# Side-chain chemistry of a minibinder against a Corynebacterium HIT family hydrolase

A surface that mixes hydrophobic side chains with charges and exposed backbone asks a binder to cover the former while finding polar partners for the latter. The site studied here, on a Corynebacterium protein of the diadenosine tetraphosphate (Ap4A) hydrolase and HIT hydrolase family, posed this problem to a helical minibinder of 69 residues. All structures were predicted, and every binding outcome was computed from them rather than measured.

Target sequence: MHMASVFTKIINGELPGRFVYRSENVVAFLSIEPLTYGHTLVVPVAEVDRWTDLPQNIWSEVNEASQLIGNAIRTAFDAPRCGYIIAGFDVPHTHIHLFPTDKMADYDFRNAMAADATDPAKMDEAAEKIREALDGLV

Starting binder: SDEEIEEAFMEFLKNPSDLDLLEKLIELIEEGVEDEEIARDFKQFFKVLLQYPDYLTEEAREAIKKFIQ

Backbone model:
């Protein structure tokens, strides 16, 4: 039997998360192992492993939210770019990585901060800045 | 046995300061460690808990870090 993914447990409130966006079909919360502070995961509520298997309407909603959140991230961090990655090897639940970035080295997951090495105050600040930027866009 | 592990995890989450619950959970996971999906899933679950230090006692935190190492 397959257990619910870590993302489903966060969505259901069984595990904690720093949410910045929530709709019926799409949520977004900070990555616990950020490439840069502000690294956000955009996740469909539907637990589908591969993004290529998502229903078209859910895929469209995920990317619609990703564009909105990506703009908020650029604003919140005054970043020249928001990175966009789909990988999917560690968690079998579709997720898009969005992160503020000014260099290619930020795209290397080997450089991500370990969960126990992140600064909780900076994580809280990052979530708040993204939420405030999202409020300014809607 | 997956149901047993899930139930033990949910019980631990209700009382994350209870080291006996954590030890029971780790024992159950280790008995099923041949299941790569269970090991992968619990590595991710425990990483989430490690980012929220107020959730865990220092002893629980150290046991989790040793387990996922």
């Amino acid at each position: 039997m397959h257990m619910a993914s870590v993302f489903t447990k966060i969505i259901n409130g069984e595990l904690p998360g720093r949410f910045v966006y929530r709709s019926e079909n799409v949520v977004a919360f900070l990555s616990i192992e950020p490439l840069t502070y502000g690294h956000t995961l955009v996740v469909p509520v539907a637990e589908v492993d591969r993004w290529t298997d998502l229903p078209q309407n859910i895929w469209s909603e995920v990317n619609e939210a990703s564009q909105l959140i990506g703009n908020a991230i650029r604003t919140a961090f005054d970043a020249p770019r928001c990175g966009y990655i789909i990988a999917g090897f560690d968690v079998p639940h579709t997720h898009i990585h969005l992160f503020p970035t000014d260099k290619m080295a930020d795209y290397d997951f080997r450089n991500a901060m370990a969960a126990d090495a992140t600064d909780p105050a900076k994580m809280d600040e990052a979530a708040e800045k993204i939420r405030e930027a999202l409020d300014g866009l809607v | 046995s997956d149901e047993e592990i899930e139930e033990a995890f949910m019980e631990f989450l209700k009382n994350p300061s209870d080291l006996d619950l954590l030890e029971k959970l780790i024992e159950l996971i280790e008995e099923g460690v041949e299941d790569e999906e269970i090991a992968r899933d619990f590595k991710q679950f425990f990483k989430v808990l490690l980012q929220y230090p107020d959730y865990l006692t220092e002893e629980a935190r150290e046991a989790i870090k040793k387990f996922i190492q």

In the starting model, binder helix 1 lay against target M1, M3, K9, E14 and L15. Helix 3 ran from target M3 and V6 past L15 and P16 to I32 and E33, and the following binder loop rested on target P16. Each mutant was made from the best design so far and compared with it. Mutations always refer to the binder.

## 1. E6W

E6W was predicted to impair binding. In helix 1, the glutamate had touched target M3 and formed a salt bridge with target K9, although it also sat near the like charge of target E14. Tryptophan lay against K9 and E14 but could not pair with a charge, and binder V48 and L49 lost contact with target I32 and L15, respectively. The salt bridge was probably worth more than the added surface, and E6 was retained.

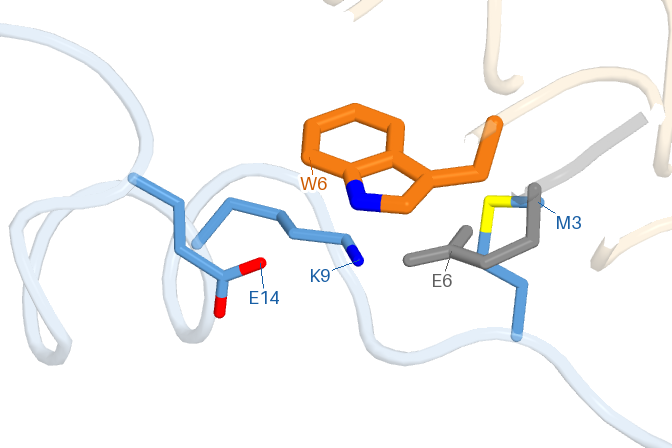
E6W beside target M3, K9 and E14, with the old side chain in gray, the new one in orange and target residues in blue. In every panel, a dashed line is a polar contact in that particular model; the text goes by what most predictions agree on, which may be fewer bonds.

## 2. Y52F+Y55L

The calculation favored Y52F+Y55L, and both mutations were carried forward. The two tyrosines, in the loop after helix 3, had rested on target P16. F52 kept that contact and extended to target G17 and R18, while L55 stayed on P16. Side chains without hydroxyls may suit this proline-centered patch better, although the contributions of the two mutations could not be separated here.

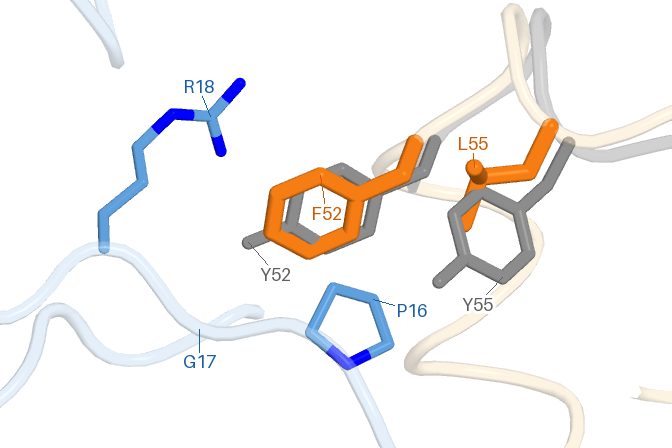
Y52F+Y55L with target P16, G17 and R18.

## 3. D35Y+D41T

By the model, D35Y+D41T was less likely to bind, and it was discarded. Loop position 35 had no persistent target contact with either side chain. In helix 3, D41 had only grazed target M3, and threonine grazed M3 and A4. Binder E6 lost its contact with M3, but these small changes did not clearly explain the result.

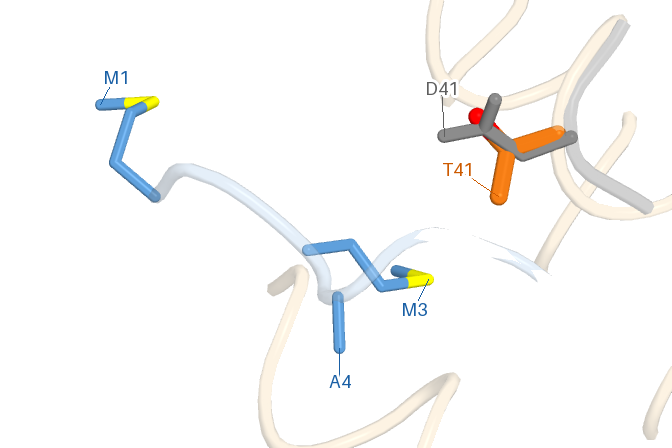
D41T near target M1, M3 and A4.

## 4. F45Y+Q51S

F45Y+Q51S was predicted to improve binding and became the best design so far. In helix 3, Y45 preserved the phenylalanine's contacts with target M3, V6, K9 and L15 and added a hydrogen bond to the backbone of target A4. Q51 had hydrogen-bonded to target R18, T118 and the I32 backbone; serine gave up those bonds in this model and sat against target I32 and A115. The new tyrosine bond offers a plausible explanation, but the smaller serine may also have fitted better, and neither mutation was tested alone.

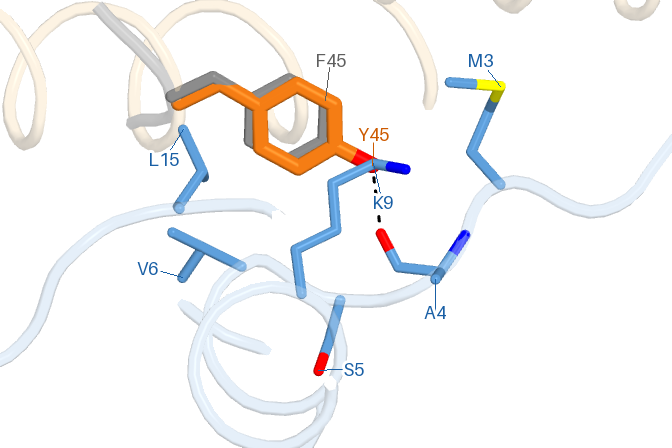
F45Y among target M3, A4, S5, V6, K9 and L15.

## 5. E6K+K47F

E6K+K47F was strongly disfavored by the calculation and was not kept. It removed two salt bridges, from binder E6 to target K9 and from binder K47 to target E33. K6 made no lasting target contact, and F47 in helix 3 only brushed target I32, E33 and A115. Several neighboring contacts also shifted. Losing both charge pairs probably accounted for the large decline, in unknown proportions.

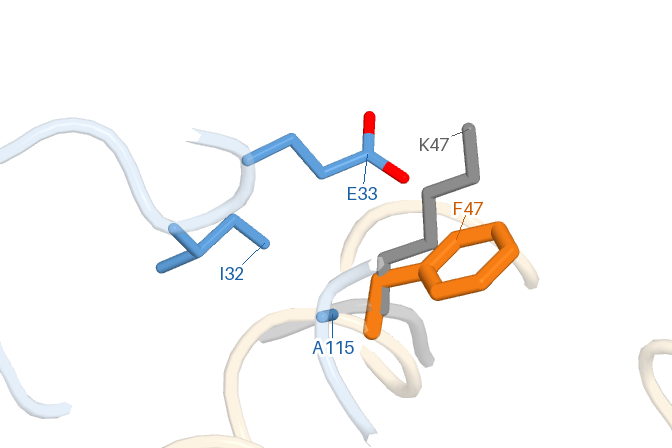
K47F with target I32, E33 and A115.

## 6. Y45H+R61H

With Y45H+R61H, the design was less likely to bind, by the model, so neither mutation was retained. H45 gained a hydrogen bond to target K9 but lost the contact with target M3 and the bond to the A4 backbone. In helix 4, R61 had hydrogen-bonded to the backbone of target D116, which histidine scarcely reached. Both replacements may have been too short to serve these backbone sites.

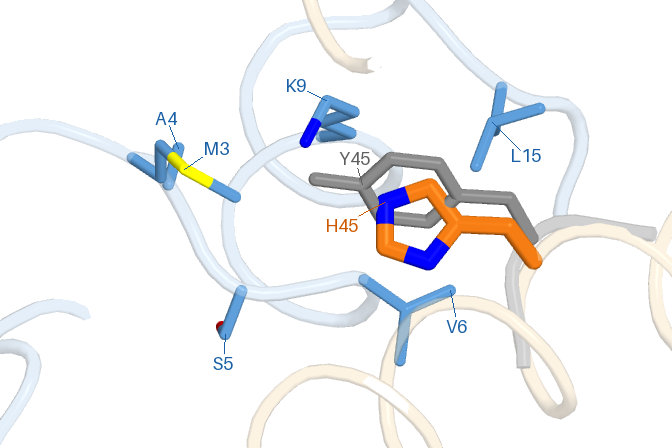
Y45H among target M3, A4, S5, V6, K9 and L15.

## 7. P53V+L55Y

P53V+L55Y was predicted to impair binding and was set aside. The contacts offered no explanation: loop position 53 still met target P120, and position 55 still met target P16. Replacing proline may have loosened the loop, or the restored tyrosine may have fitted less well than leucine.

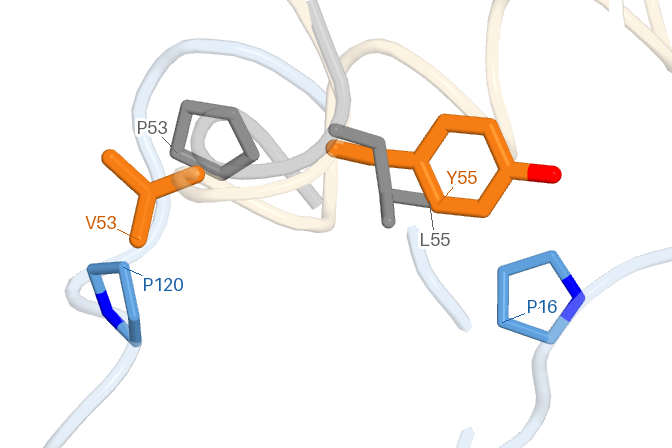
P53V+L55Y with target P16 and P120.

## 8. D41L

D41L made the design more likely to bind, by the model, and was carried forward. The aspartate in helix 3 had contacted target M3, whereas leucine lay against both M3 and S5. A nonpolar side chain plausibly suited the methionine better than a carboxylate, which is costly to remove from water.

Elsewhere, binder E3 reached target M1, binder K47 reached target I32, and binder Q44 exchanged contact with target V91 for a hydrogen bond to the D90 backbone. Binder F9 and V48 lost contact with target K9 and I32, respectively, so the effect may have included a wider adjustment of the interface.

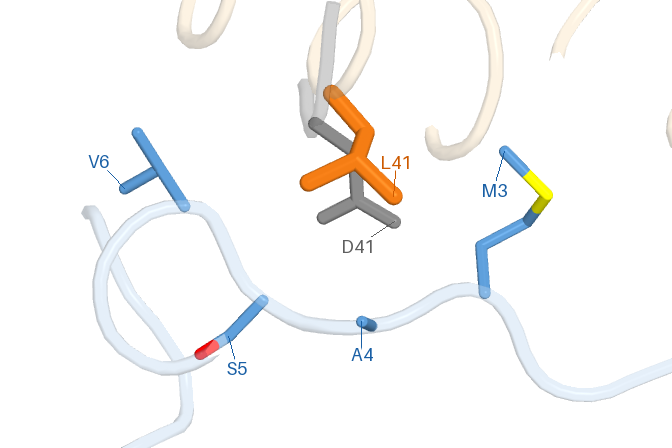
D41L beside target M3, A4, S5 and V6.

## 9. Q44E

The calculation disfavored Q44E, and glutamine stayed in helix 3. Glutamate still touched target V6 but lost the hydrogen bond to the backbone of target D90, and binder E3 lost target M1. The two side chains are similar in shape, but a carboxylate lacks the amide's hydrogen-bond donor. That difference, perhaps compounded by a negative charge near D90, was the likely cause.

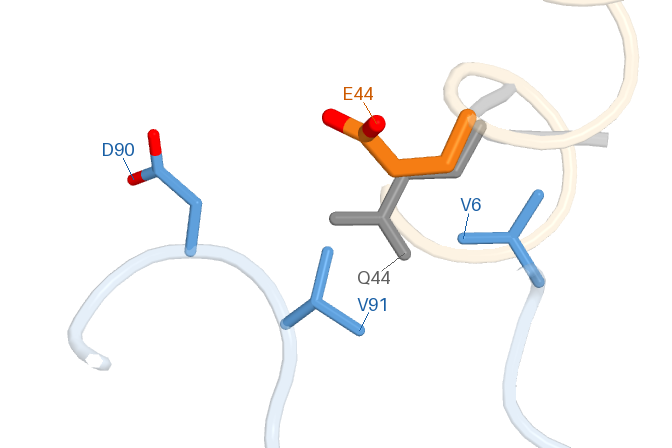
Q44E with target V6, D90 and V91.

## 10. D54E

D54E left predicted binding essentially unchanged and was not adopted. Neither acid at this loop position made a persistent target contact, so one extra methylene had little apparent opportunity to matter.

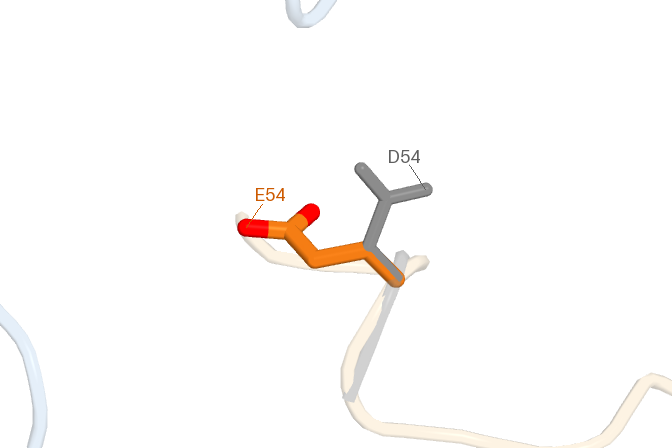
D54E, with no target residue close enough to be drawn.

## 11. D2T

D2T was about neutral in the calculation, and D2 remained. At the start of helix 1, aspartate had only skimmed target M3, while threonine settled against M1 and M3. Contacts between two chain ends, which are often mobile, may contribute little.

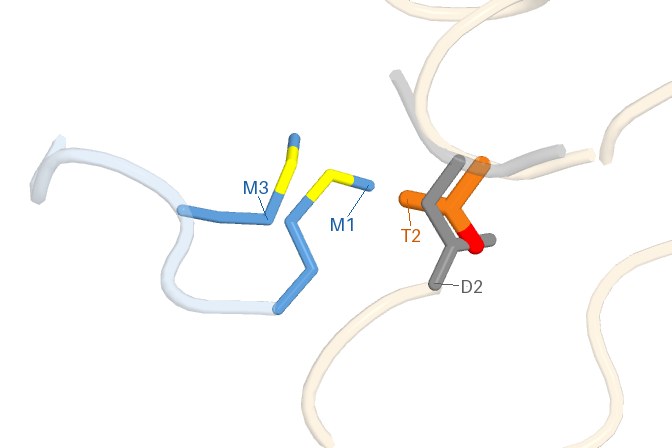
D2T beside target M1 and M3.

## 12. L41F

By the model, L41F was about as likely to bind as the best design so far, which kept its leucine. Phenylalanine maintained contact with target M3 and traded S5 for A4 and P92. Together with D41L, this suggested that hydrophobic coverage of M3 mattered more than the exact shape at position 41.

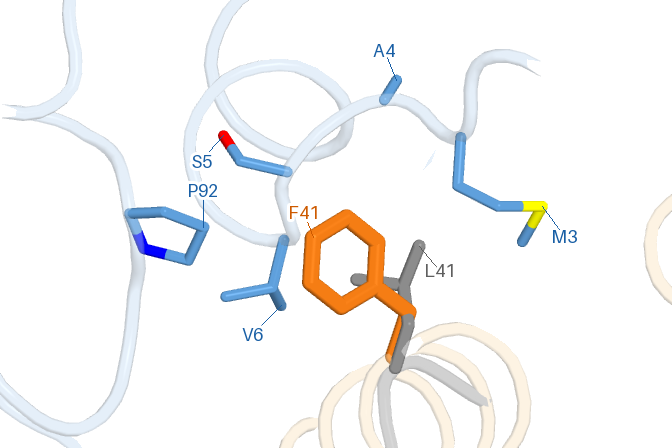
L41F with target M3, A4, S5, V6 and P92.

## 13. L13I+L50F

L13I+L50F was disfavored by the calculation, and both leucines were retained. Position 13 in helix 1 still touched target L15, and position 50 in helix 3 still touched target A115 and D116, but binder K65 no longer packed against D116. The larger ring may have crowded that region, or β-branched isoleucine may have suited helix 1 less well.

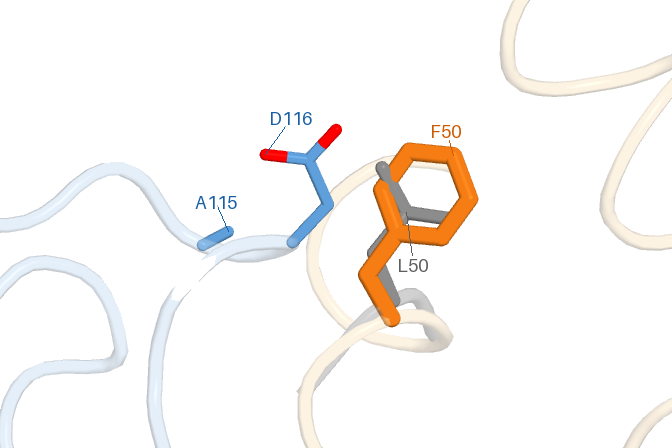
L50F against target A115 and D116.

## 14. E3L+F42E

E3L+F42E was predicted to impair binding severely and was discarded. Binder E3 had rested on target M1 and binder F42 on target M3, and both contacts became marginal. Further along helix 3, K47 lost its packing against target I32 and E33, and L50 lost target A115. Placing a charge where an aromatic ring had covered methionine was a likely cause, although F42E was not tested alone.

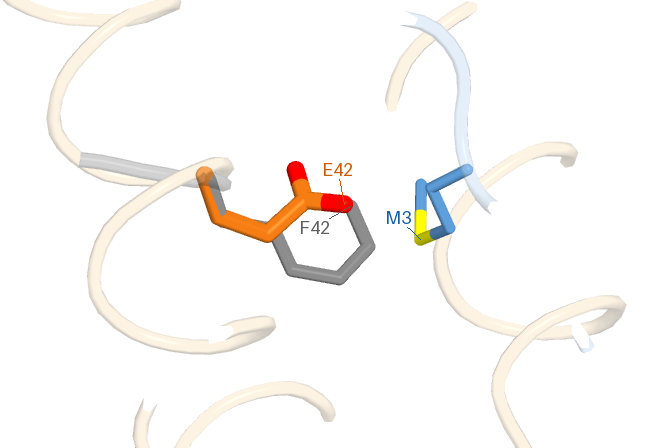
F42E beside target M3.

## 15. R61G

Predicted binding hardly changed with R61G, and arginine was kept. Glycine in helix 4 lost the hydrogen bond to the target D116 backbone, while binder L41 gained contact with target A4. The bond therefore appeared dispensable, which pointed indirectly to Y45H as the more damaging part of mutant 6.

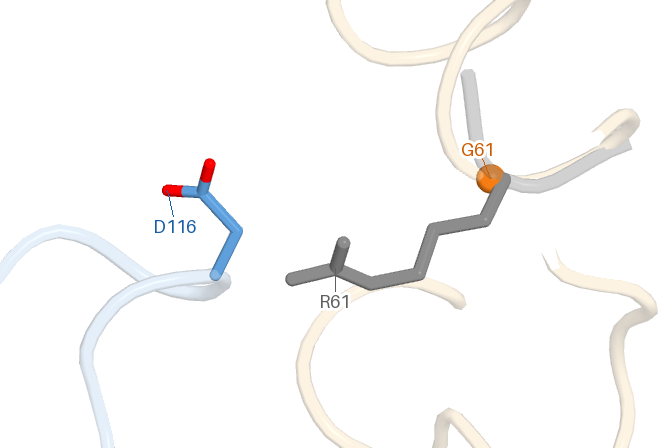
R61G near target D116.

## 16. E3K

The calculation was largely indifferent to E3K, which was not adopted. Lysine reversed the charge and gave up the glutamate's contact with target M1. This tolerance at position 3 supported the inference that F42E drove the decline in mutant 14.

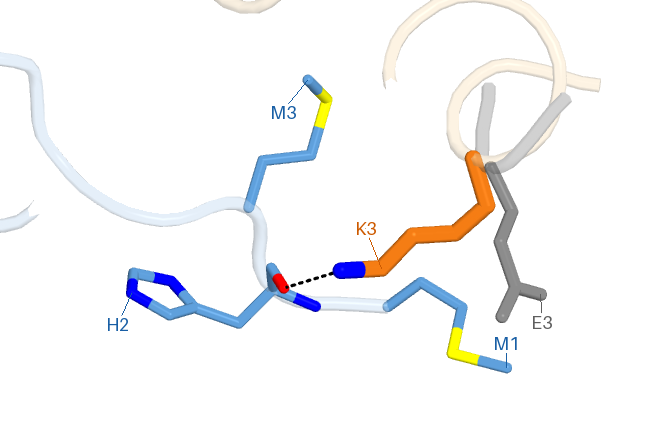
E3K with target M1, H2 and M3.

## 17. D2M+K47F

D2M+K47F was far less likely to bind, by the model, and was rejected. Binder M2 reached target M1, and F47 lay against target I32, E33 and A115, but the salt bridge to E33 was gone. Binder E6 also lost its salt bridge to target K9, and binder L50 lost target A115 and D116. New contacts from binder V48 to target I10 and from L49 to L15 did not compensate. Both mutants containing K47F fell sharply, and position 2 had tolerated threonine, which implicated the loss of K47 without isolating it.

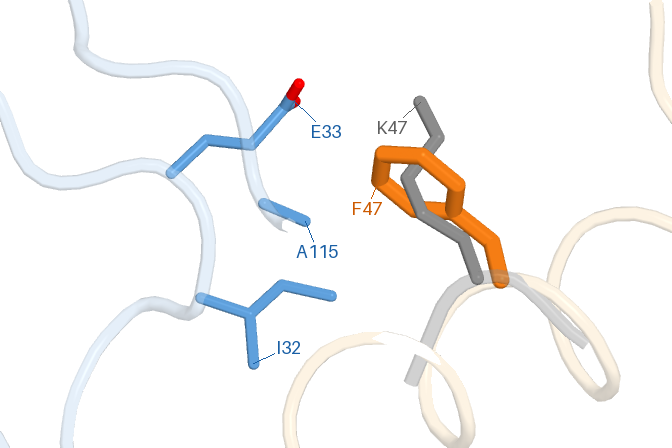
K47F against target I32, E33 and A115.

## The final design and the target's preferences

The best design overall was mutant 8, carrying D41L+F45Y+Q51S+Y52F+Y55L. By the model, it was far more likely to bind than the starting design, and its interface was predicted with confidence.

Final binder: SDEEIEEAFMEFLKNPSDLDLLEKLIELIEEGVEDEEIARLFKQYFKVLLSFPDLLTEEAREAIKKFIQ

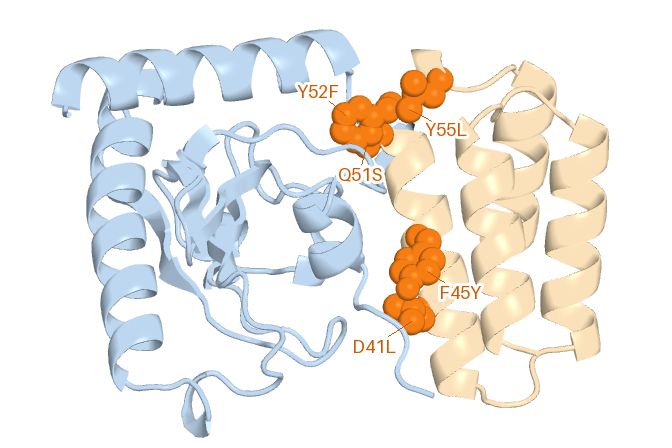
The final complex, with the target in pale blue, the binder in pale orange and side chains that differ from the start as orange spheres.

The predictions favored an interface carried by binder helix 3 and the following loop. Target M3 was best covered by hydrophobic residues, with leucine or phenylalanine at binder position 41 and phenylalanine at 42. Tyrosine at 45 combined packing against target V6, K9 and L15 with a bond to the A4 backbone. It was favored together with serine at 51, which hydrogen-bonded to target R18 in the final model. Nonpolar binder V48, L49, F52 and L55 surrounded target P16.

Around this core, the predictions favored matched polar groups: lysine at binder position 47 for target E33, glutamate at 6 for target K9, and glutamine at 44 for the target D90 backbone. Binder positions 2, 3, 54 and 61 tolerated the single mutations tried. The calculations argued against exchanging either of those salt bridges for an aromatic ring and against acids at 41, 42 or 44. Less certainly, because they came only in pairs, they also argued against histidine at 45, phenylalanine at 50 and the loss of proline at 53.